# Designing a minibinder for a ribbon-helix-helix protein

The target was a ribbon-helix-helix domain-containing protein from a Rhodospirillaceae bacterium.

Target sequence: MTTLVNRNVVVDGRRTSMRLEPEMWEALEEVCRREDITVSEFCSIVDGIRGDGGLTAATRVCLLLYFRDVAQEKPRRTPRSATKILPAPASEMV

Starting binder: EDEEEILEELERLARREPRGRRRRVRFFIKIFRMLLKEAKYGDPRRTRRGVKALKRIIERAAERYGGISDEIIELLEELADKLLEEAQ

Folding the sequences together gives this model.
Amino acid sequence: MTTLVNRNVVVDGRRTSMRLEPEMWEALEEVCRREDITVSEFCSIVDGIRGDGGLTAATRVCLLLYFRDVAQEKPRRTPRSATKILPAPASEMV
Amino acid sequence: EDEEEILEELERLARREPRGRRRRVRFFIKIFRMLLKEAKYGDPRRTRRGVKALKRIIERAAERYGGISDEIIELLEELADKLLEEAQ
């Protein structure tokens, strides 16, 4: 069971709450750092694309799509066990 | 005029960008593709808010040195304007 962290975010001038795993909050903040945007701006974009789904679920999907895109940009000439392993410190590639 | 044509041109231009800028442009393209779907089949009011938020981010990116090229920015802004019209 993953402990969810509840935080309020501002979406287009409205305060709303999201509950995400700590790792997902870290991923969201990393995307914001990489793209030089605020959490509020990212969540406002996600709010525009979530359709009938919830903001939290759509946020997880957008984070997944973002980092899949990052992974696809890695050069193929160094396939050093390009495994999908979570960050285990014992991996000699990590 | 055709949103899909603009998206295809953006993908072409993105492939010519350095790796960091290419990732940023591809991020915008993915978001616009999802917003286009929502503009056609979803809630137009929510879609408009998402497009407006994205426009602000694009404008900020246009102001930065080493940022996205003017040609890409112009296409992104054209696409945003078309989506706002469609989401009415």

The structures and binding effects that follow were all computed rather than measured, and they may be mistaken.

## Around the target's I45 and along the binder's first helix

We begin with I31L in the binder's second helix, which brought a predicted gain. Both side chains lay against the target's I45, so the partner did not explain the difference. Leucine branches farther from the backbone and generally suits a helix better, which may have helped. This mutant became the best design so far.

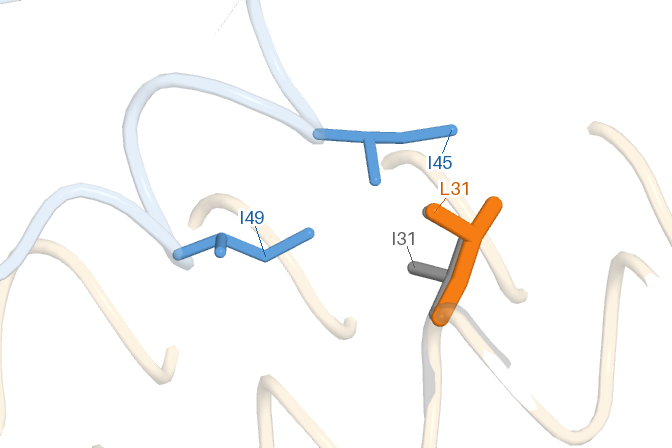
I31L beside the target's I45 and I49, with the old side chain in gray, the new one in orange and target residues in blue. Dashes in these pictures mark polar contacts in a single prediction; the text counts only contacts that most of the models share.

R15E, in the first helix, left predicted binding about where it was. Neither side chain made steady contact with the target, which probably explains why reversing the charge mattered so little. The edit was set aside.

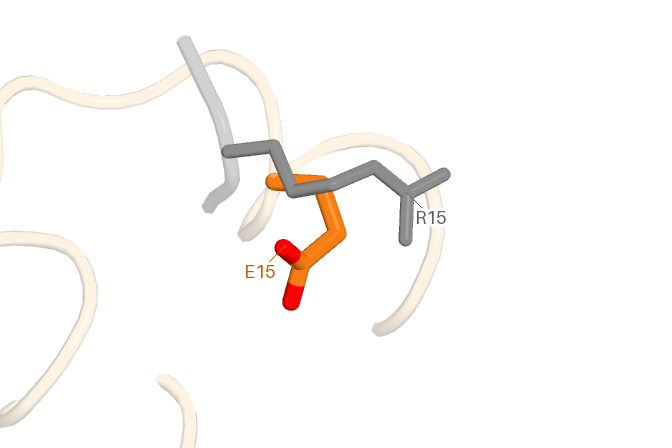
R15E, with no target residue near enough to be drawn.

In the third helix, L54F produced a predicted loss. Phenylalanine rested on the target's I45, as leucine had. Both are hydrophobic, but a broad, rigid ring may have fitted this spot less well. Leucine stayed.

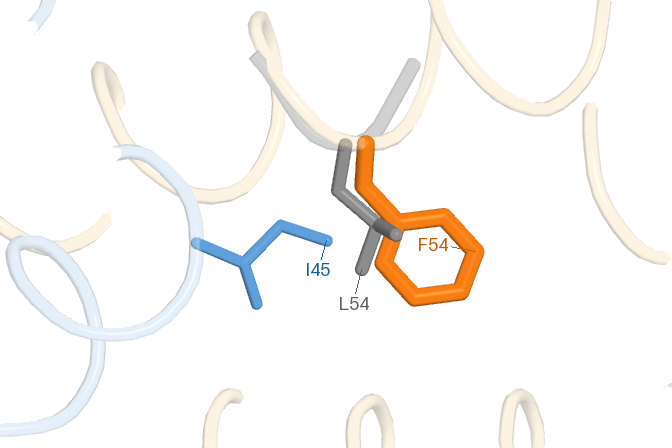
L54F next to the target's I45.

## The acidic rim and the ends of the interface

R23N also came out as a predicted loss. This second-helix arginine had formed a salt bridge with the target's E35, hydrogen-bonded to its Y66 and leaned on its V70. Asparagine instead touched the target's D69 and hydrogen-bonded to that residue's backbone. Arginine's reach and charge seemed worth keeping, even with the target's positive R34 nearby.

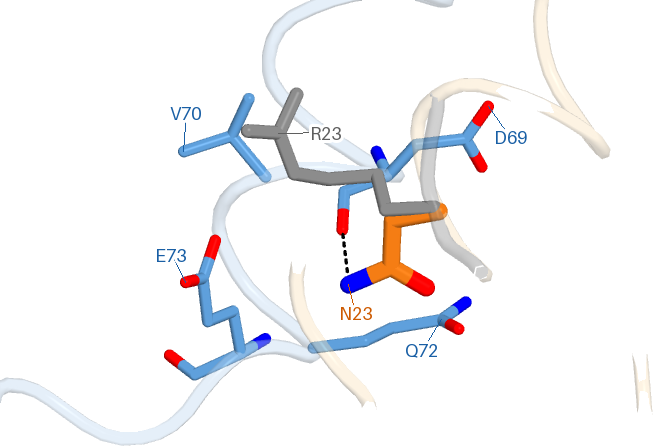
R23N among the target's D69, V70, Q72 and E73, with the old binder laid onto the new pose.

The next mutant combined F27R, L31F and R60I, and the predicted loss was large. In the binder, F27 had sat against the target's F42 and Y66, L31 against its I45, and R60 had paired with its E41. The mutant could not be placed on the target with confidence, so there were no new contacts to read. A charge in an aromatic patch, extra bulk or a missing salt bridge could each have contributed. All three edits were dropped.

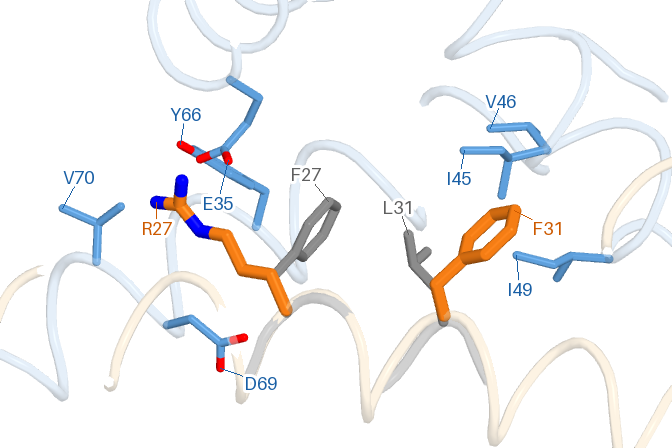
F27R and L31F near the target's E35, I45, I49 and Y66, with the mutant laid onto the earlier design's pose.

With R19Q, in the second helix, the prediction hardly moved. Arginine had rested against the target's E73, and glutamine did the same while hydrogen-bonding to its backbone. A long polar side chain apparently sufficed in this design, and the arginine remained.

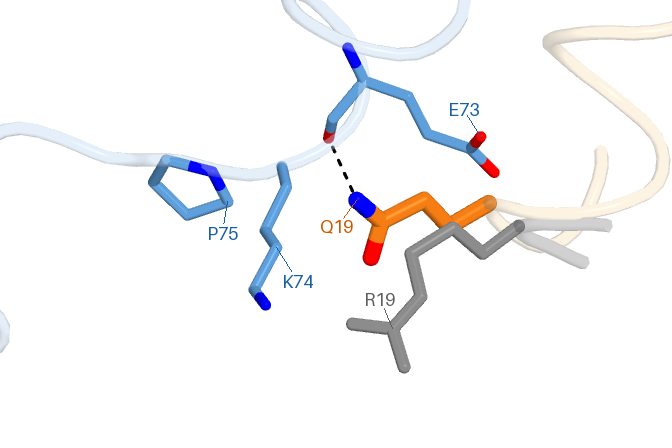
R19Q beside the target's E73, K74 and P75.

R64K, in the third helix, made no appreciable predicted difference either. Lysine kept both the packing and the salt bridge with the target's D36, suggesting that either positive side chain could serve. Elsewhere, the binder's F27 reached the target's E35, while its R23 left the target's V70. The edit was not adopted.

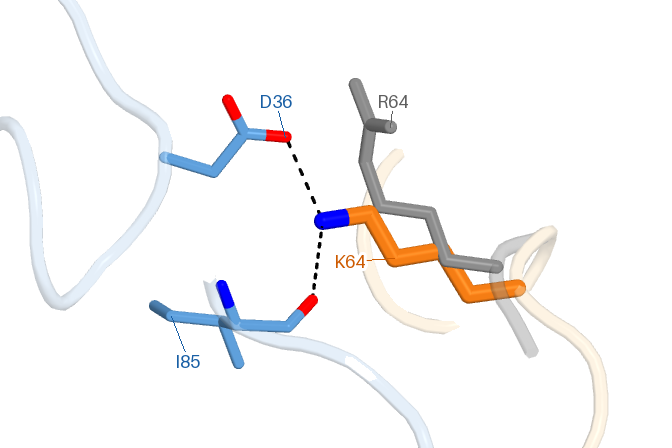
R64K with the target's D36 and I85, the old binder laid onto the new pose.

Making E38S and R60V together led to a predicted loss. At position 38 in the second helix, glutamate had lain against the target's I49, whereas serine hydrogen-bonded to the backbone of its G48. At position 60 in the third helix, valine gave up the salt bridge with the target's E41 and found no lasting partner. Either lost contact could have been responsible, and neither edit was kept.

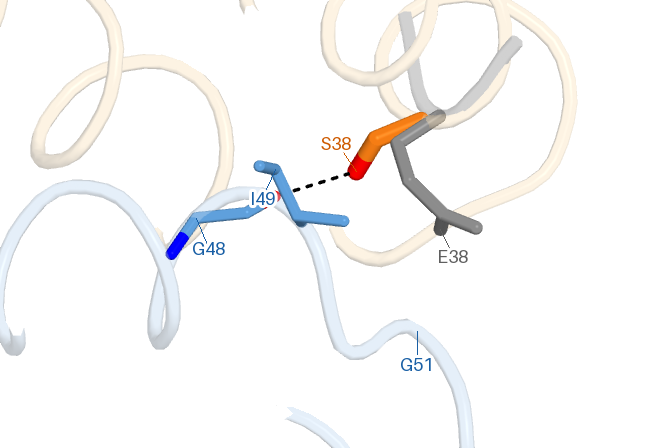
E38S near the target's G48, I49 and G51.

## The binder's second helix and its neighbors

R33S gave a predicted gain. Neither arginine nor serine touched the target steadily from this second-helix position, and the binder's R49 actually lost its salt bridge with the target's D47. The contacts did not account for the result. Serine went forward in the best design so far.

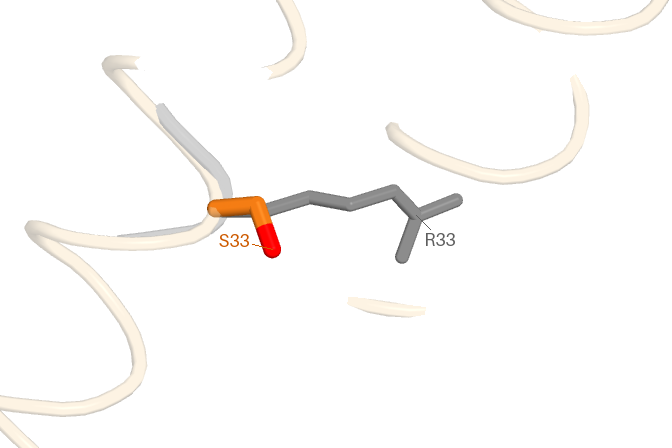
R33S, with no target residue within drawing range.

Another predicted gain came from R15E, E38Q and A53M together. Position 15 still lay away from the target. At position 38, glutamate had by now only grazed the target, while glutamine settled against its I49 and hydrogen-bonded to that residue's backbone. In the third helix, methionine at 53 spread across the target's E41, S44 and I45, which alanine had scarcely reached.

The binder's M34 meanwhile lost touch with the target's L65, and its I57 with the target's I45. Since R15E had done little alone, the closer contacts at 38 and 53 were the likelier explanation, though their shares could not be separated. All three edits were carried forward.

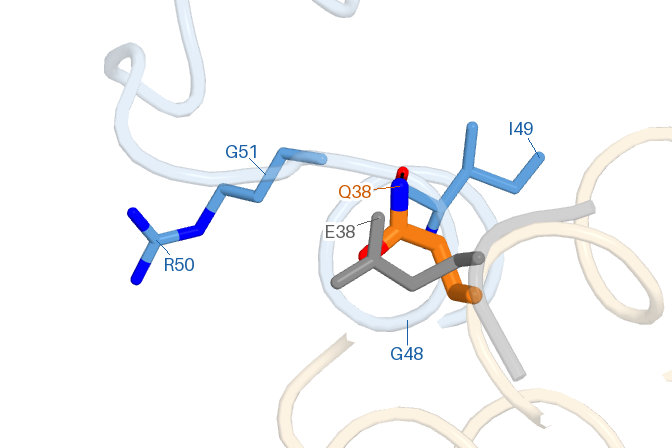
E38Q alongside the target's G48, I49, R50 and G51.

For R22H, F27H and R49H, the result was a large predicted loss. Histidine at 22 gave up a salt bridge with the target's E73. At 27, phenylalanine had nestled among the target's E35, I37, F42 and Y66, but the smaller, more polar histidine only skimmed the surface. At 49, in the third helix, a salt bridge with the target's D12 became a hydrogen bond.

The binder also shifted, its M34 leaving the target's C62 and its Q38 leaving the target's I49. Histidine, usually uncharged, was plausibly a poor substitute for both arginine's charge and phenylalanine's nonpolar face. No single edit could be blamed, and all were discarded.

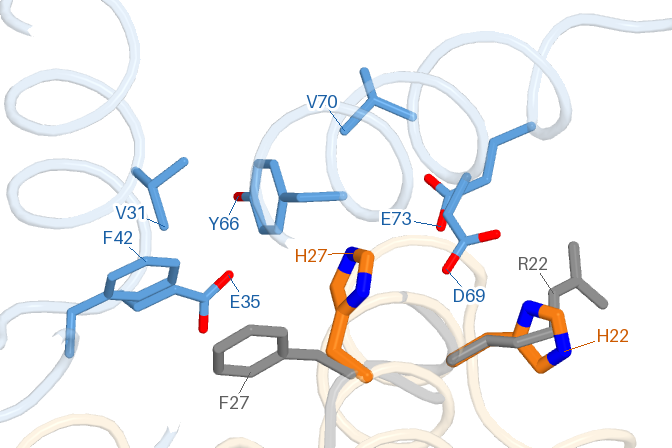
F27H and R22H near the target's E35, F42, Y66 and E73.

The pair R24T and K30M, both in the second helix, yielded a predicted gain. Arginine at 24 had made a salt bridge and a backbone hydrogen bond with the target's E35, and threonine still hydrogen-bonded to that residue. Lysine at 30 had paired with the target's D69, whereas methionine lay on its L65 and Y66.

The binder's F27 also picked up the target's V31 and its M34 regained the target's L65, although its R46 lost a hydrogen bond to the backbone of the target's G51. The added hydrophobic packing may have outweighed the lost salt bridges. Both edits joined the best design so far.

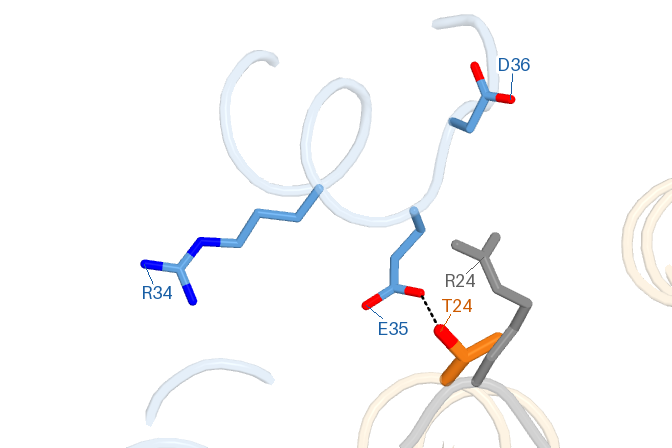
R24T beside the target's R34, E35 and D36.

## The periphery and the binder's third helix

Y65H, in the third helix, was roughly neutral in the prediction. Tyrosine had hydrogen-bonded to the target's D36, and histidine made no steady contact. That bond at the edge of the interface apparently contributed little. Tyrosine was retained.

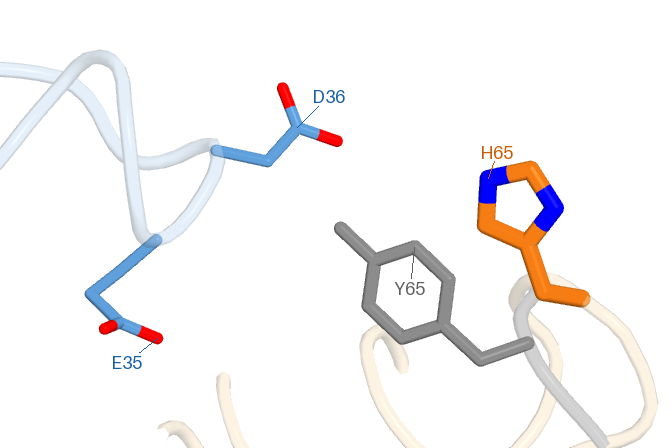
Y65H near the target's E35 and D36.

Predicted binding was also essentially unchanged by E8R. As at position 15, this reversed a charge in the first helix, where neither residue held a contact with the target. The best design so far stayed as it was.

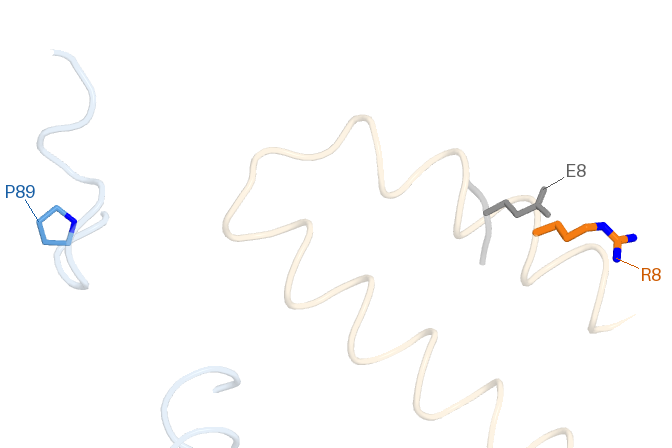
E8R with the target's P89.

A large predicted loss followed E8Q, R46P and R60L. In the binder, E8 had lacked a steady partner, while R46 had rested on the target's D47 and R50, despite sharing the latter's charge. The binder's R60 had bridged to the target's E41 and hydrogen-bonded to the backbone of its D36.

No reliable binding arrangement emerged for this mutant. Proline may have disturbed the third helix, since it cannot donate a backbone hydrogen bond, and leucine could not replace arginine's polar interactions. The causes remained entangled, and the edits were dropped.

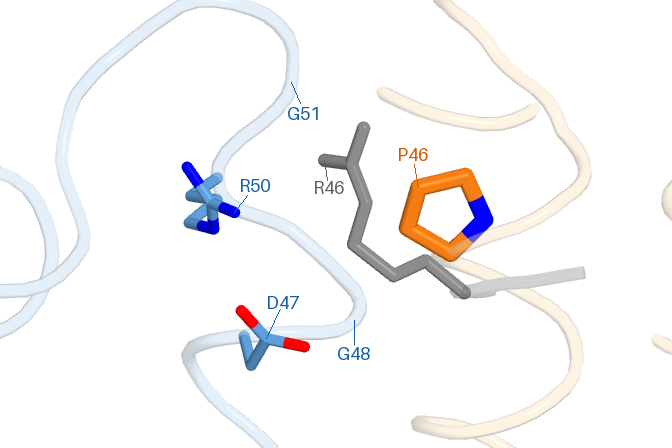
R46P beside the target's D47, G48, R50 and G51.

## The hydrophobic center and its borders

M34G and G50A together registered a predicted gain. Methionine at 34, in the second helix, had covered the target's I49, C62 and L65, and glycine only brushed I49. At 50, in the third helix, glycine had hardly met the target, while alanine rested on its I45.

Around them, the binder's R19 gained a salt bridge with the target's E73, and its R23 and R26 came against the target's V70 and D69, respectively. The binder's R46 slipped off the target's R50, and its M53 off the target's S44. Alanine may have filled a small gap and steadied its helix, or removing methionine may have let the binder settle differently. Neither was tested alone, and both went into the best design so far.

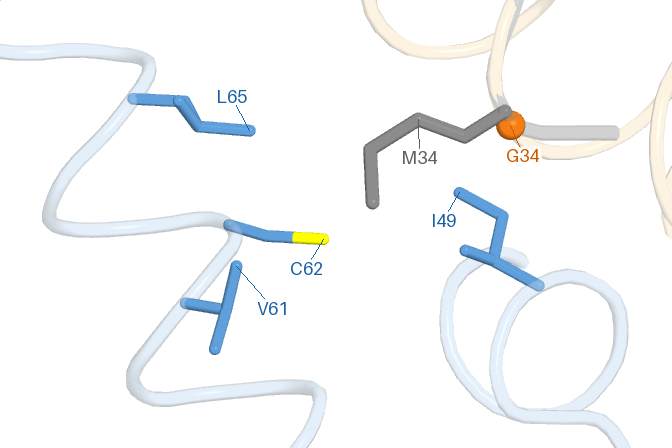
M34G facing the target's I49, V61, C62 and L65.

Combining R26G, F28H and R56K brought a predicted loss. Glycine at 26 surrendered the packing and salt bridge with the target's D69. Position 28 had no steady target contact either way, and lysine at 56 just grazed the target's E41, which the binder's I57 no longer touched. The missing salt bridge was a plausible cause, but changes at 26 and 28 could also have unsettled the second helix. None of the edits was kept.

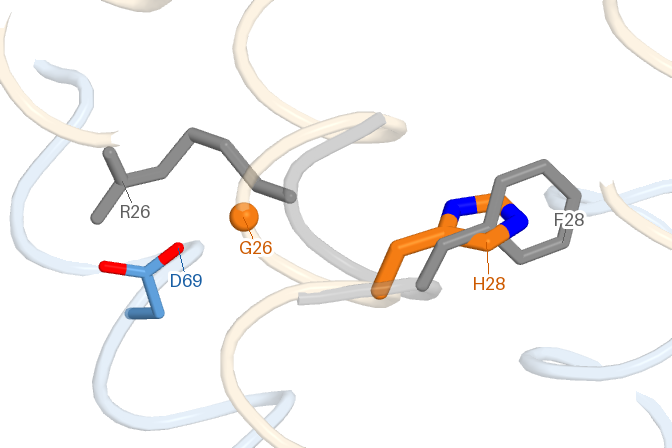
R26G and F28H, with the target's D69.

F27W, made alone, resulted in a predicted loss. Tryptophan kept phenylalanine's contacts with the target's E35, I37, F42 and Y66 but missed its V31, and the binder's R19 lost its salt bridge with the target's E73. The larger ring probably sat less comfortably in the pocket, so phenylalanine stayed.

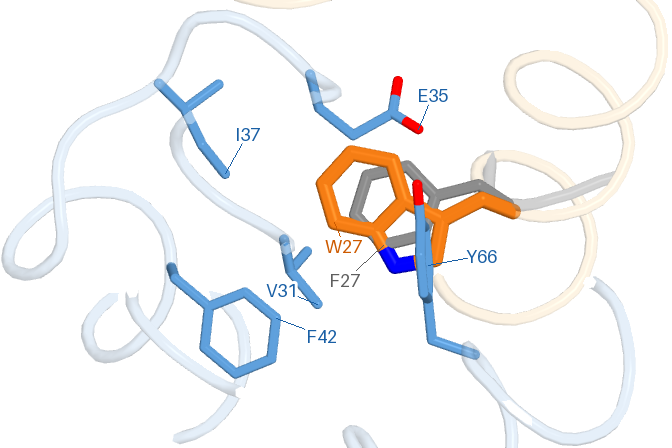
F27W among the target's V31, E35, I37, F42 and Y66, with the old binder laid onto the new pose.

With R19Q and L35Y, the predicted loss was large. Glutamine at 19 lost both the packing and the salt bridge with the target's E73. At 35, in the second helix, leucine had lain over the target's G48 and I49, but tyrosine kept only I49.

The binder moved on the target: its R26 exchanged packing on the target's D69 for a salt bridge with E73, and its F27 left the target's V31 and touched D69. Because R19Q had been tolerated earlier, tyrosine's bulk was the stronger suspect, although R19 had since gained its salt bridge and might have mattered more. Both edits were set aside.

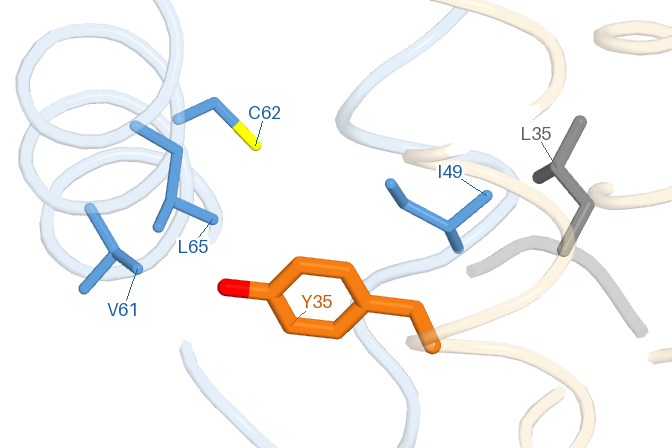
L35Y near the target's I49, V61, C62 and L65, with the old binder laid onto the new pose.

## What this target wants from a binder

The best design overall carried R15E, R24T, K30M, I31L, R33S, M34G, E38Q, G50A and A53M. It showed a large predicted gain over the start, and its interface was modelled with confidence.

Final binder: EDEEEILEELERLAEREPRGRRRTVRFFIMLFSGLLKQAKYGDPRRTRRAVKMLKRIIERAAERYGGISDEIIELLEELADKLLEEAQ

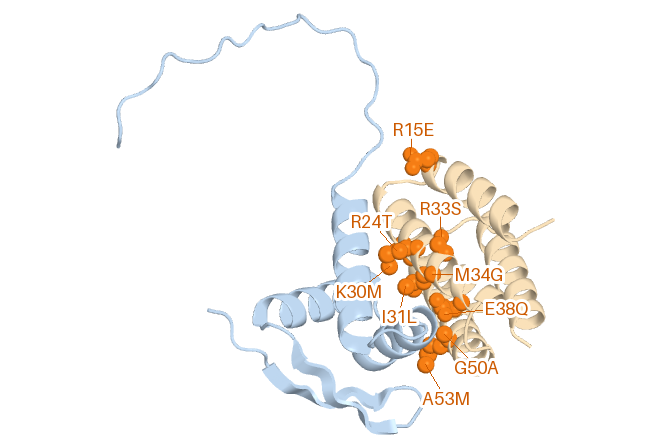
The final complex, with the target in pale blue, the binder in pale orange and the side chains that differ from the start as orange spheres.

The predictions favored a hydrophobic center with carefully sized side chains. The binder's L31, A50, M53 and L54 gathered around the target's I45, its L35 covered the target's G48 and I49, and its I57 met the target's I37 and E41. Phenylalanine was preferred at binder position 27, in the pocket formed by the target's V31, E35, I37, F42 and Y66. Methionine at 30, against the target's L65, and the neutral polar T24 and Q38 all arrived in favorable combinations, so their individual value remained uncertain.

Around that center, the predictions favored long, positive side chains facing the target's acids. The binder's R23 paired with the target's E35, R26 with D69, R49 with D12, R60 with E41 and R64 with D36. The evidence was most direct for R23, while lysine served about as well at 64. The binder's R19 also paired with the target's E73, though glutamine was tolerated there in an earlier design.

The predictions argued against larger rings at binder positions 27 and 54. From combined edits only, they also cautioned against aromatics at 31 and 35, polar residues at 27, proline at 46 and nonpolar replacements for R60. Reversing charges at 8 and 15, away from the interface, offered no predicted benefit on its own.